Researcher: The target is a PaaI family thioesterase from Rhodobacterales: MDAAGLIHGETGAQNLIGWTVDVRQPDGRARLYLDVDDRHSNRHGVLHGGIQAMLLDSACGYSGSLYLDPATLPQMMSLSFTTQFLAPCGQGRVMAIGRVTGGGKRTLFIEGALFDADERLVATGTGVYRAR

The starting binder is an antibody Fv, numbered sequentially along each chain: VH: EVQLVESGGGLIQPGGSLRLSCAASGLTLENLFMSWVRQAPGKGLEWVSVIIGGIPDIYADSVKGRFTISRDNSKNTLYLQMNSLRAEDTAVYYCARGLGRTRSWGQGTLVTVSS VL: DIQMTQSPSSLSASVGDRVTITCQASQDAVYFFNWYQQKPGKAPKLLIYDAKKLETGVPSRFSGSGSGTDFTFTISSLQPEDIATYYCQQGFQMPHTFGQGTRLEIK

A model of the two together, with the target as the first chain:
């Protein structure tokens, strides 16, 4: 965690794609940021749908961790995840944000939203997550 | 061209209520971050609230519990319901696009809270 | 809350001068650090975002820099139309906060 409270380089996938994680907002919702460039593009020149799904899934997982225990951030395992792609996502800094919508101590229902560099909603996700 | 036009300001007594409107053209408000920012006469800018899809919305502590931000997507209009108004709520109220940066500001509407 | 402190609170300069305004954040505000211009009787206008990026349509004489908690806004050659109050803002951590403003006048 750097001086601004952002998590860098925690996992191999994070190092490969290049997102950062913010878990310190007062609303208890995790945010992922990615500076989208050509490396993240599909053949149409927009952010690859698989990377969008990774951002959404990770934002949900960290939001589940925050919900359970912000001090320890317990690991979450994705049991299922569904993504809806609403609009093309261009280059620039994008943000994915998660919100726990229900569940108990072990199994959580979490939704995610992905916003493009103009802060317009471009994708959503819903998933079921389990604490390890 | 993006235009944001605020309305609904006026003179009101302490404890009263007002509803501000922000009509948008050239910009579809649905699924955008939209903010209210206020400026007391002769003072600086103060962030008031942001809407990110309706629930949960976020408010400055000074207005939490008294103000409600909302959006009517069919009218492409942002609202700020202000209840239990106090003298310190006297300001020009701007609507603007954004969360991380604020752009496409409206012209503002003046709210004066005075006995 | 992240507090934003601008210096100076007011400033007089001659046309053609280099003008520098600084802003200190009470904690690191790396992302979404912005500078706004507000002319008398007008709404604020975004000039600089993400500390150093120039908003579309803003003249190149305006620039921004900074890291950590210390941020700087510069007008390389002051023009008469630059008379305004300038605000810094962090849009990273809620609640988003503005500096108190710097009023710029021509000598």
């Amino acid at each position: 965690m750097d001086a601004a409270g952002l998590i860098h380089g925690e996992t191999g996938a994070q190092n490969l794609i290049g997102w950062t994680v913010d878990v310190r907002q007062p609303d208890g919702r995790a945010r992922l940021y990615l500076d989208v460039d050509d490396r993240h593009s599909n053949r149409h020149g927009v952010l690859h749908g698989g990377i969008q799904a990774m951002l959404l899934d990770s934002a949900c997982g960290y939001s589940g961790s925050l919900y359970l225990d912000p001090a320890t951030l317990p690991q979450m395992m994705s049991l299922s995840f569904t993504t809806q792609f609403l609009a093309p996502c261009g280059q620039g800094r994008v943000m994915a944000i998660g919100r726990v919508t229900g569940g108990g101590k072990r199994t959580l229902f979490i939704e995610g939203a992905l916003f493009d560099a103009d802060e317009r909603l471009v994708a959503t996700g819903t998933g079921v997550y389990r604490a390890r | 061209e993006v235009q944001l036009v605020e309305s609904g300001g006026g003179l009101i007594q302490p404890g009263g209520s007002l509803r501000l409107s922000c009509a948008a053209s050239g910009l579809t408000l649905e699924n955008l971050f939209m903010s209210w920012v206020r400026q007391a006469p002769g003072k600086g800018l103060e962030w008031v609230s942001v809407i990110i899809g309706g629930i949960p919305d976020i408010y400055a502590d000074s207005v939490k519990g008294r103000f409600t931000i909302s959006r009517d997507n069919s009218k492409n209009t942002l609202y700020l319901q202000m209840n239990s108004l106090r003298a310190e709520d006297t300001a020009v109220y701007y609507c603007a696009r954004g969360l991380g940066r604020t752009r496409s500001w409206g012209q503002g509407t003046l709210v004066t809270v005075s006995s | 809350d992240i507090q934003m402190t601008q210096s100076p609170s007011s400033l007089s300069a001659s046309v053609g001068d280099r003008v520098t305004i600084t802003c200190q954040a009470s904690q690191d505000a790396v992302y979404f650090f912005n500078w706004y211009q507000q002319k008398p009787g007008k709404a604020p206008k975004l000039l600089i975002y993400d500390a150093k990026k120039l908003e579309t349509g803003v003249p190149s004489r305006f620039s921004g820099s900074g890291s950590g908690t210390d941020f700087t806004f510069t007008i390389s050659s002051l023009q008469p139309e630059d008379i305004a109050t300038y605000y810094c803002q962090q849009g990273f951590q809620m609640p988003h906060t503005f500096g108190q403003g710097t009023r710029l006048e021509i000598k």

Where does it sit?

Modeller: Across target strands bearing Y33, R93, M95, R99 and F115, and the neighbouring loops. The heavy chain meets the target loop from D118 to L121, while the light chain covers target L6, Q25, Y33 and R93. All structures and binding changes here are computed, not measured.

Researcher: Is heavy F33→Y with light Y31→R and F32→Q an upgrade?

Modeller: No, a large predicted downgrade. In the parent, heavy F33 lies against target M95, F115 and E119, and both light rings against target Y33 and R93. The mutant cannot be placed reliably, so lost aromatic packing is only a possible cause.

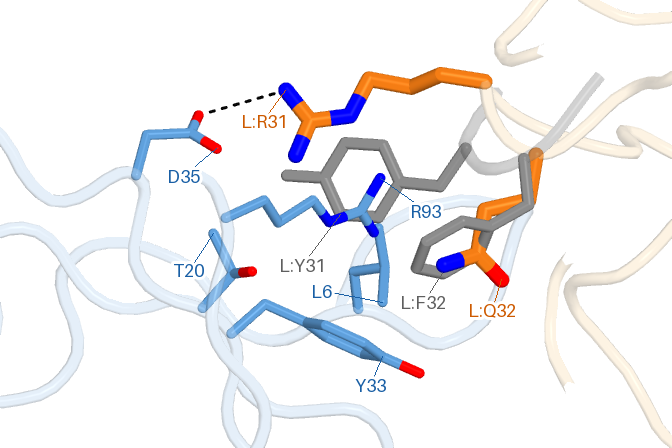
Light Y31→R and F32→Q, old side chains gray and new orange, with target L6, Y33 and R93 in blue. The close-ups each come from a single predicted structure, whose polar contacts are dashed; the text counts only contacts that most of the models share.

Researcher: Are heavy N31→D and G54→N harmful or helpful?

Modeller: Helpful, the prediction suggests, and this mutant becomes the parent. Heavy D31 still rests on target L121 but loses their backbone hydrogen bond. Heavy N54 grazes target R99, where glycine had no steady contact, and heavy R101 gains a hydrogen bond to the target A117 backbone. Neither swap can be credited alone.

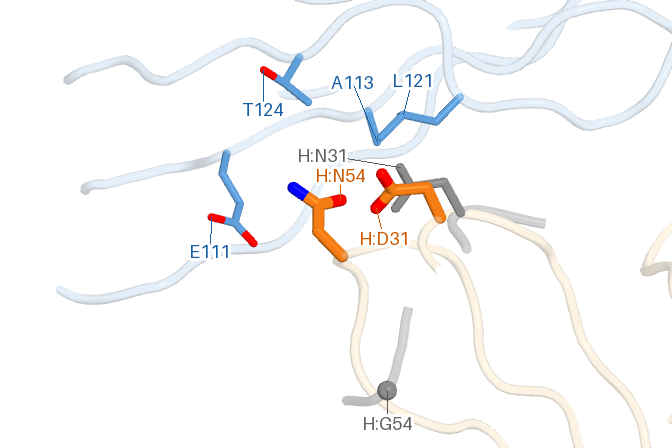
Heavy N31→D and G54→N with target E111, A113, L121 and T124.

Researcher: With heavy D31→V, I55→Y and I58→Q plus light F32→K, does it hold on as well as before?

Modeller: No, its predicted hold is far weaker. Heavy V31 regains the backbone bond to target L121, heavy Q58 settles against target D27, and heavy Y55 trades target R29 and I97 for E111 through A113. Light K32 loses the ring's contacts with target Y33 and R93, and the salt bridge from light D50 to that arginine disappears. A positive charge may be unwelcome there.

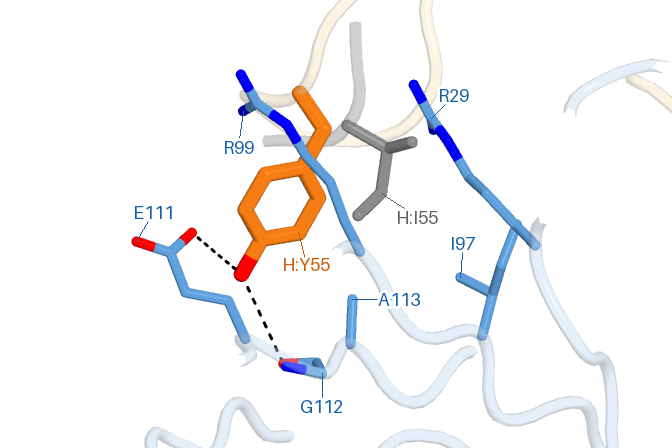
Heavy I55→Y with target R29, I97, R99 and E111 through A113.

Researcher: Is heavy L99→V with light Y31→D tolerated without loss of affinity?

Modeller: No, predicted affinity falls. Heavy V99 keeps its backbone bond to target E119. Light D31 forms a salt bridge with target R93, but gives up tyrosine's packing against target L6, Y33 and R93 and its hydrogen bond to target T20. One charge pair may not repay that here.

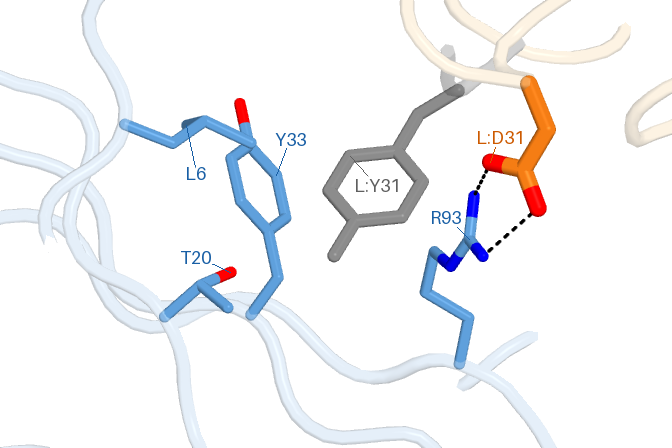
Light Y31→D with target L6, T20, Y33 and R93.

Researcher: Are heavy P56→A and L99→V with light Q93→R an upgrade?

Modeller: Yes, a predicted upgrade, and the new parent. Light Q93 only brushed target R24 and Q25; the arginine forms a salt bridge with target D22, bonds to the target A4 backbone and lies against target R24 despite their like charges. Heavy A56 gives up proline's contact with target R99, while heavy N54 and I55 gain backbone bonds, perhaps because the loop is freer. Heavy V99 bonds as leucine did. Either chain could supply the gain.

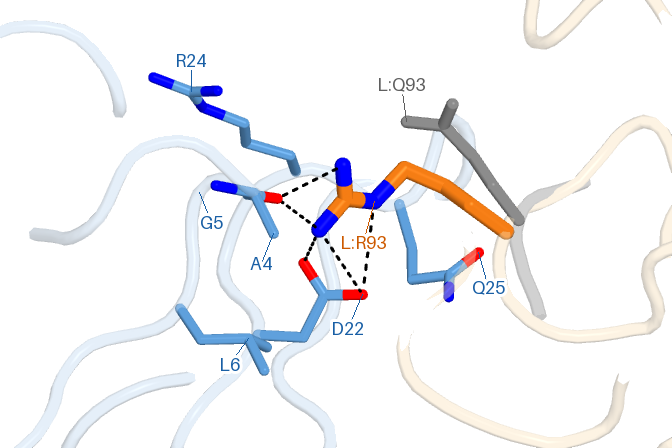
Light Q93→R with target A4, D22, R24 and Q25.

Researcher: Are heavy L27→G and D31→Y with light F32→I harmful or helpful?

Modeller: Neither, by the prediction, so the parent stays. Heavy position 27 makes no steady contact either way, and heavy Y31 still leans on target L121. Light I32 loses target Y33 and R93, possibly offset by new packing elsewhere, on target A3, A4 and A113.

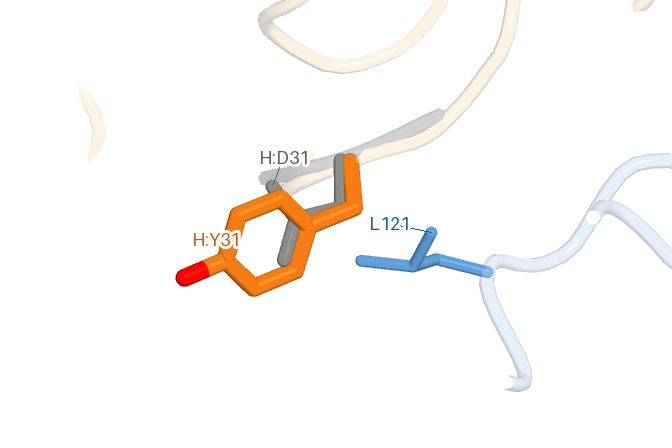
Heavy D31→Y with target L121.

Researcher: Does a mutant with heavy D31→F, I55→E and R97→E plus light Y31→V hold on as well?

Modeller: No, it is predicted to hold less well. Heavy F31 keeps target L121. Heavy E55 pairs with target R99 but sheds isoleucine's packing on target I97, G98 and G112. Heavy E97 loses the bond to the target D118 backbone, and an acid probably suits that acidic loop poorly. Light V31 merely skims target R93, leaving tyrosine's other contacts vacant.

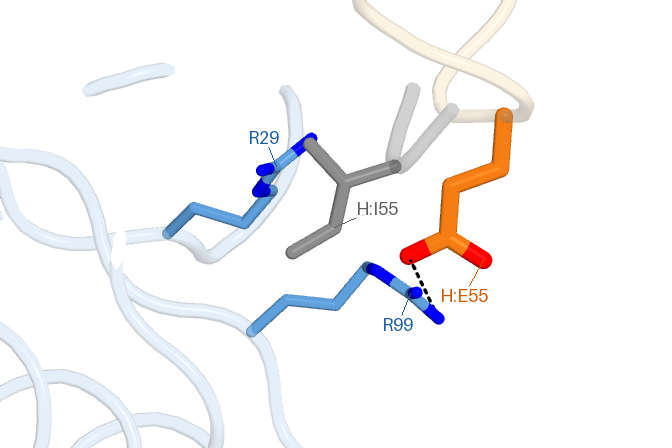
Heavy I55→E with target R29 and R99, the old binder laid onto the new pose.

Researcher: Is heavy D31→G with light F32→L tolerated without losing affinity?

Modeller: No, computed affinity drops. Heavy G31 exchanges packing on target L121 for a backbone bond, and light L32 leaves target Y33 and hardly reaches target R93. Isoleucine lost those ring contacts too without a net cost, so the smaller light side chain is an incomplete explanation.

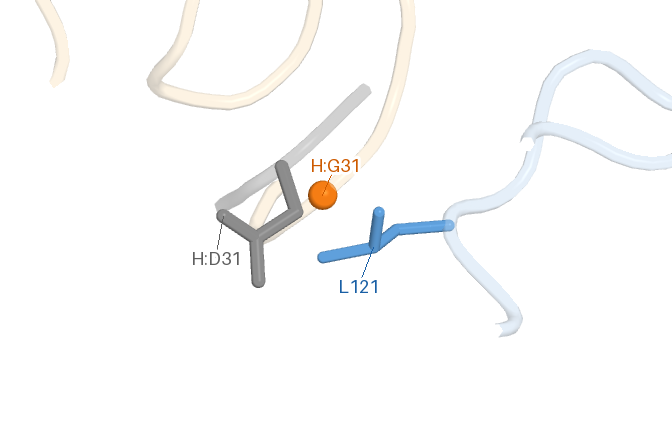
Heavy D31→G with target L121.

Researcher: Are heavy L32→Y, F33→I, G100→L and R101→A an upgrade?

Modeller: Yes, a modelled upgrade, and all four carry forward. Heavy Y32 rests on target R120, which leucine only grazed. Heavy I33 releases target M95 but adds a backbone-to-backbone bond with target E119, while heavy L100 covers that methionine as glycine could not. Heavy A101 trades a salt bridge with target D118 for a backbone bond to target E119. The swaps may cooperate, keeping the hydrophobic patch covered while the backbones fit more closely.

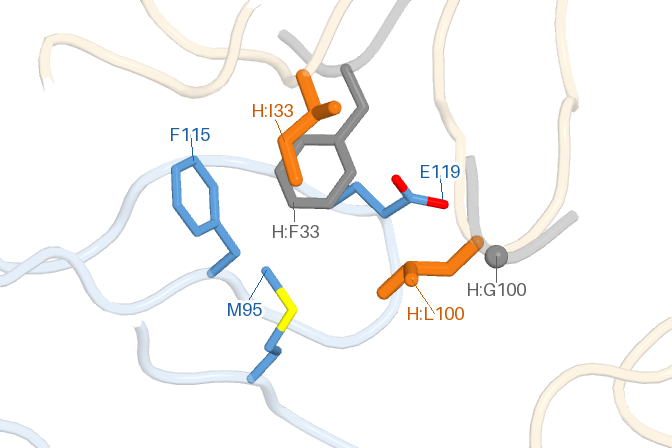
Heavy F33→I and G100→L with target M95, F115 and E119.

Researcher: Are heavy G53→Y and I58→V with light F92→L and M94→Y harmful or helpful?

Modeller: Apparently neither for predicted binding, and the parent stays. Heavy Y53 newly reaches target L121 and T124, and heavy V58 keeps target D27. Light L92 loses target L6, while light Y94 adds packing on target Q25. Both light positions retain their backbone bonds to that glutamine, which may explain the tolerance.

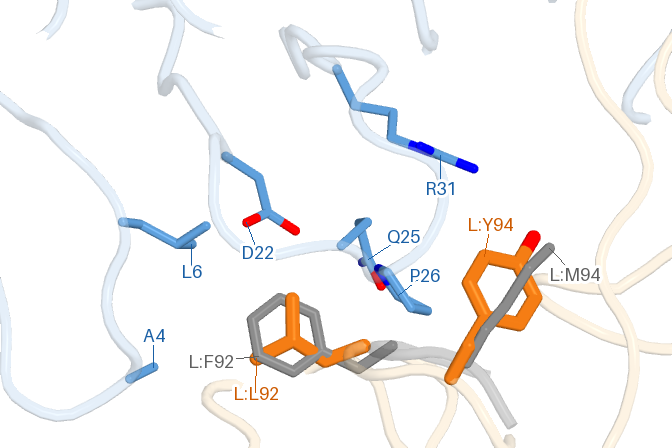
Light F92→L and M94→Y with target L6, Q25 and P26.

Researcher: With heavy T28→L and light Y31→D, K52→T and F92→L, does it still hold on as well?

Modeller: Yes, about as well in the prediction, though it does not replace the parent. Heavy 28 and light 52 have no steady contacts before or after. Light D31 again trades packing for a salt bridge with target R93, and light L92 loses target L6. Heavy L100 now reaches target Y33, perhaps cushioning the loss of the light tyrosine this time.

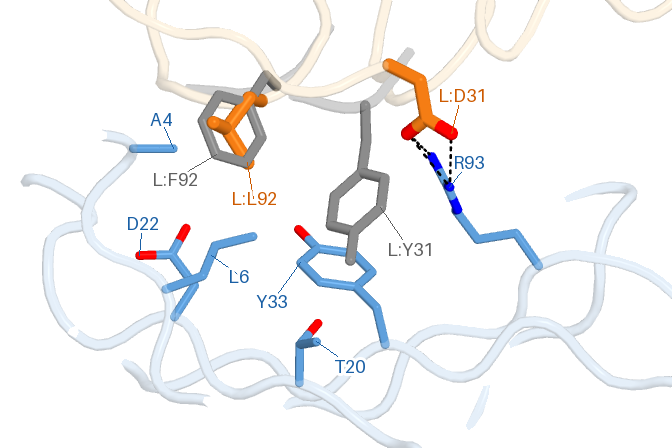
Light F92→L and Y31→D with target L6, T20, Y33 and R93.

Researcher: Are heavy I33→Q, A56→K and A101→M tolerated with affinity intact?

Modeller: No, affinity is expected to fall. Heavy Q33 keeps isoleucine's contacts and adds a hydrogen bond to target E119, and heavy M101 keeps its backbone bond. But heavy K56 puts a positive charge beside target R29, while heavy N54 loses its bond to target R99 and heavy I55 leaves target E111 and G112. Repulsion may be shifting that loop.

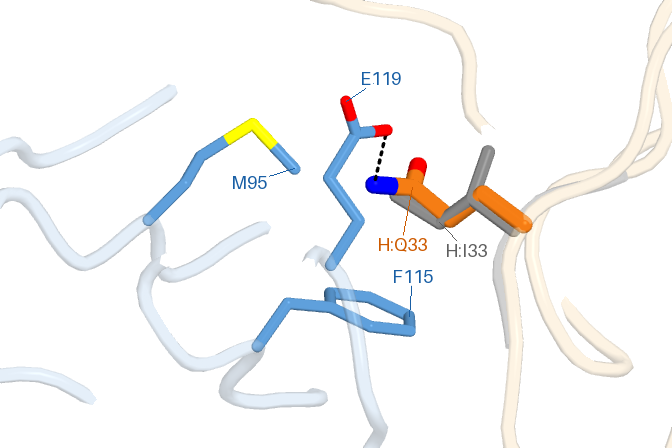
Heavy I33→Q with target M95, F115 and E119.

Researcher: Are heavy I55→Q and G98→H with light F32→N and F92→N an upgrade?

Modeller: No, a steep predicted downgrade. Heavy Q55 retains only target R99 from isoleucine's broad footprint, and heavy H98, like glycine, scarcely meets target E119. The light asparagines add hydrogen bonds to target R93 and R24 but forfeit ring packing on target Y33, R93 and L6. Heavy I33 also loses target E119. Polar contacts seem a poor substitute for so much hydrophobic packing.

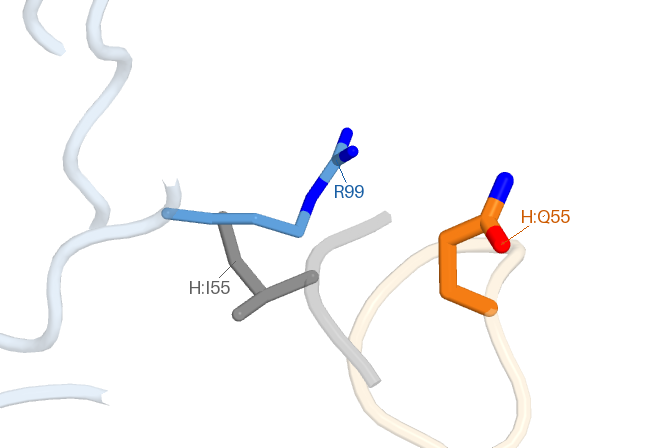
Heavy I55→Q with target R99, the old binder laid onto the new pose.

Researcher: Are heavy I58→H and V99→K with light D50→T and F92→K harmful or helpful?

Modeller: Very harmful, according to the prediction. In the parent, these positions meet target D27, E119, R93 and L6, respectively. Threonine cannot keep the salt bridge, and lysine probably suits target L6 poorly, but there is no dependable mutant structure to check either idea.

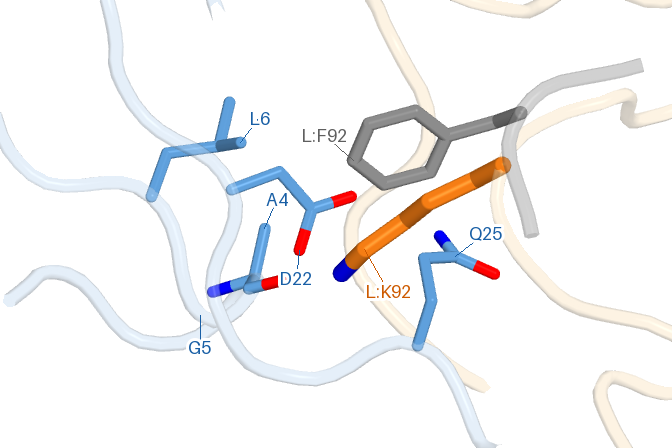
Light F92→K with target A4, L6, D22 and Q25.

Researcher: Does a mutant with heavy R97→N and R103→N plus light R93→W hold on as well?

Modeller: No, its modelled hold is weaker. The heavy arginines bonded to the backbone of target D118 and A117; the shorter asparagines do not. Light W93 stays against target R24 and Q25 but loses the salt bridge to target D22 and the bond to target A4. Arginine's reach and charge probably matter at some of these positions.

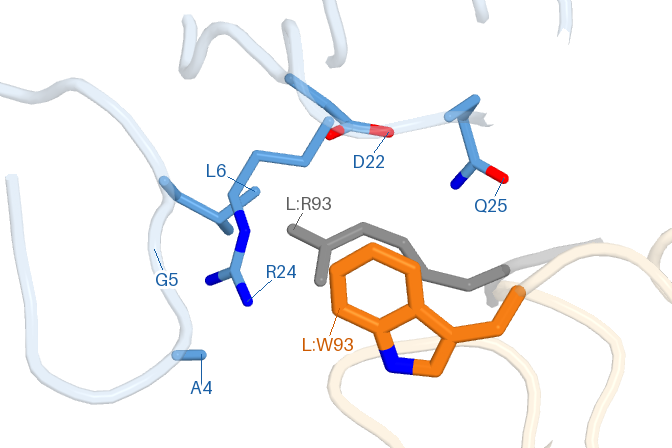
Light R93→W with target A4, D22, R24 and Q25.

Researcher: Which design is best overall?

Modeller: The one carrying heavy N31→D, L32→Y, F33→I, G54→N, P56→A, L99→V, G100→L and R101→A with light Q93→R, predicted to bind far better than the start: VH: EVQLVESGGGLIQPGGSLRLSCAASGLTLEDYIMSWVRQAPGKGLEWVSVIIGNIADIYADSVKGRFTISRDNSKNTLYLQMNSLRAEDTAVYYCARGVLATRSWGQGTLVTVSS VL: DIQMTQSPSSLSASVGDRVTITCQASQDAVYFFNWYQQKPGKAPKLLIYDAKKLETGVPSRFSGSGSGTDFTFTISSLQPEDIATYYCQQGFRMPHTFGQGTRLEIK

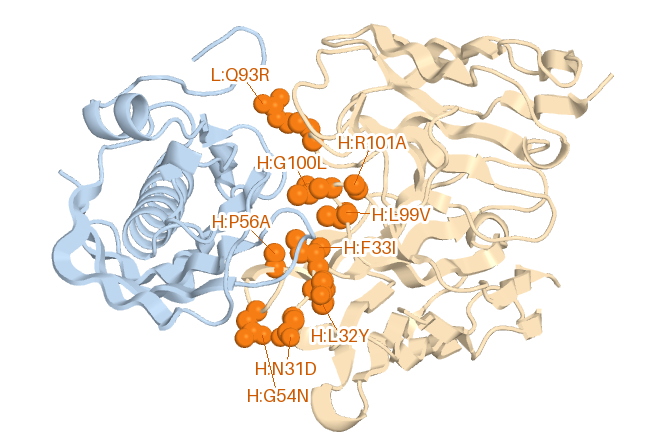
The final complex, target pale blue and binder pale orange, with side chains changed from the start as orange spheres.

Researcher: What does this target want from a binder?

Modeller: Since the swaps came in groups, single preferences are inferences. The predictions favor aliphatic side chains on the target strands: heavy I33 on target F115, heavy L100 on target M95, and heavy I55 across target I97 and E111 through A113. Along the target loop from A117 to L121, they favor backbone bonds from heavy 31, 33 and 99 through 101, a ring at heavy 32, and arginines at heavy 97 and 103.

On the light chain, they favor aromatics at 31, 32 and 92 over target L6, Y33 and R93, although each is replaceable in some combinations. They also favor two charge pairs, light D50 with target R93 and light R93 with target D22. They argue against lysine near target R29, R93 or L6, against tyrosine or polar side chains at heavy 55, and against trading several hydrophobic contacts for hydrogen bonds at once.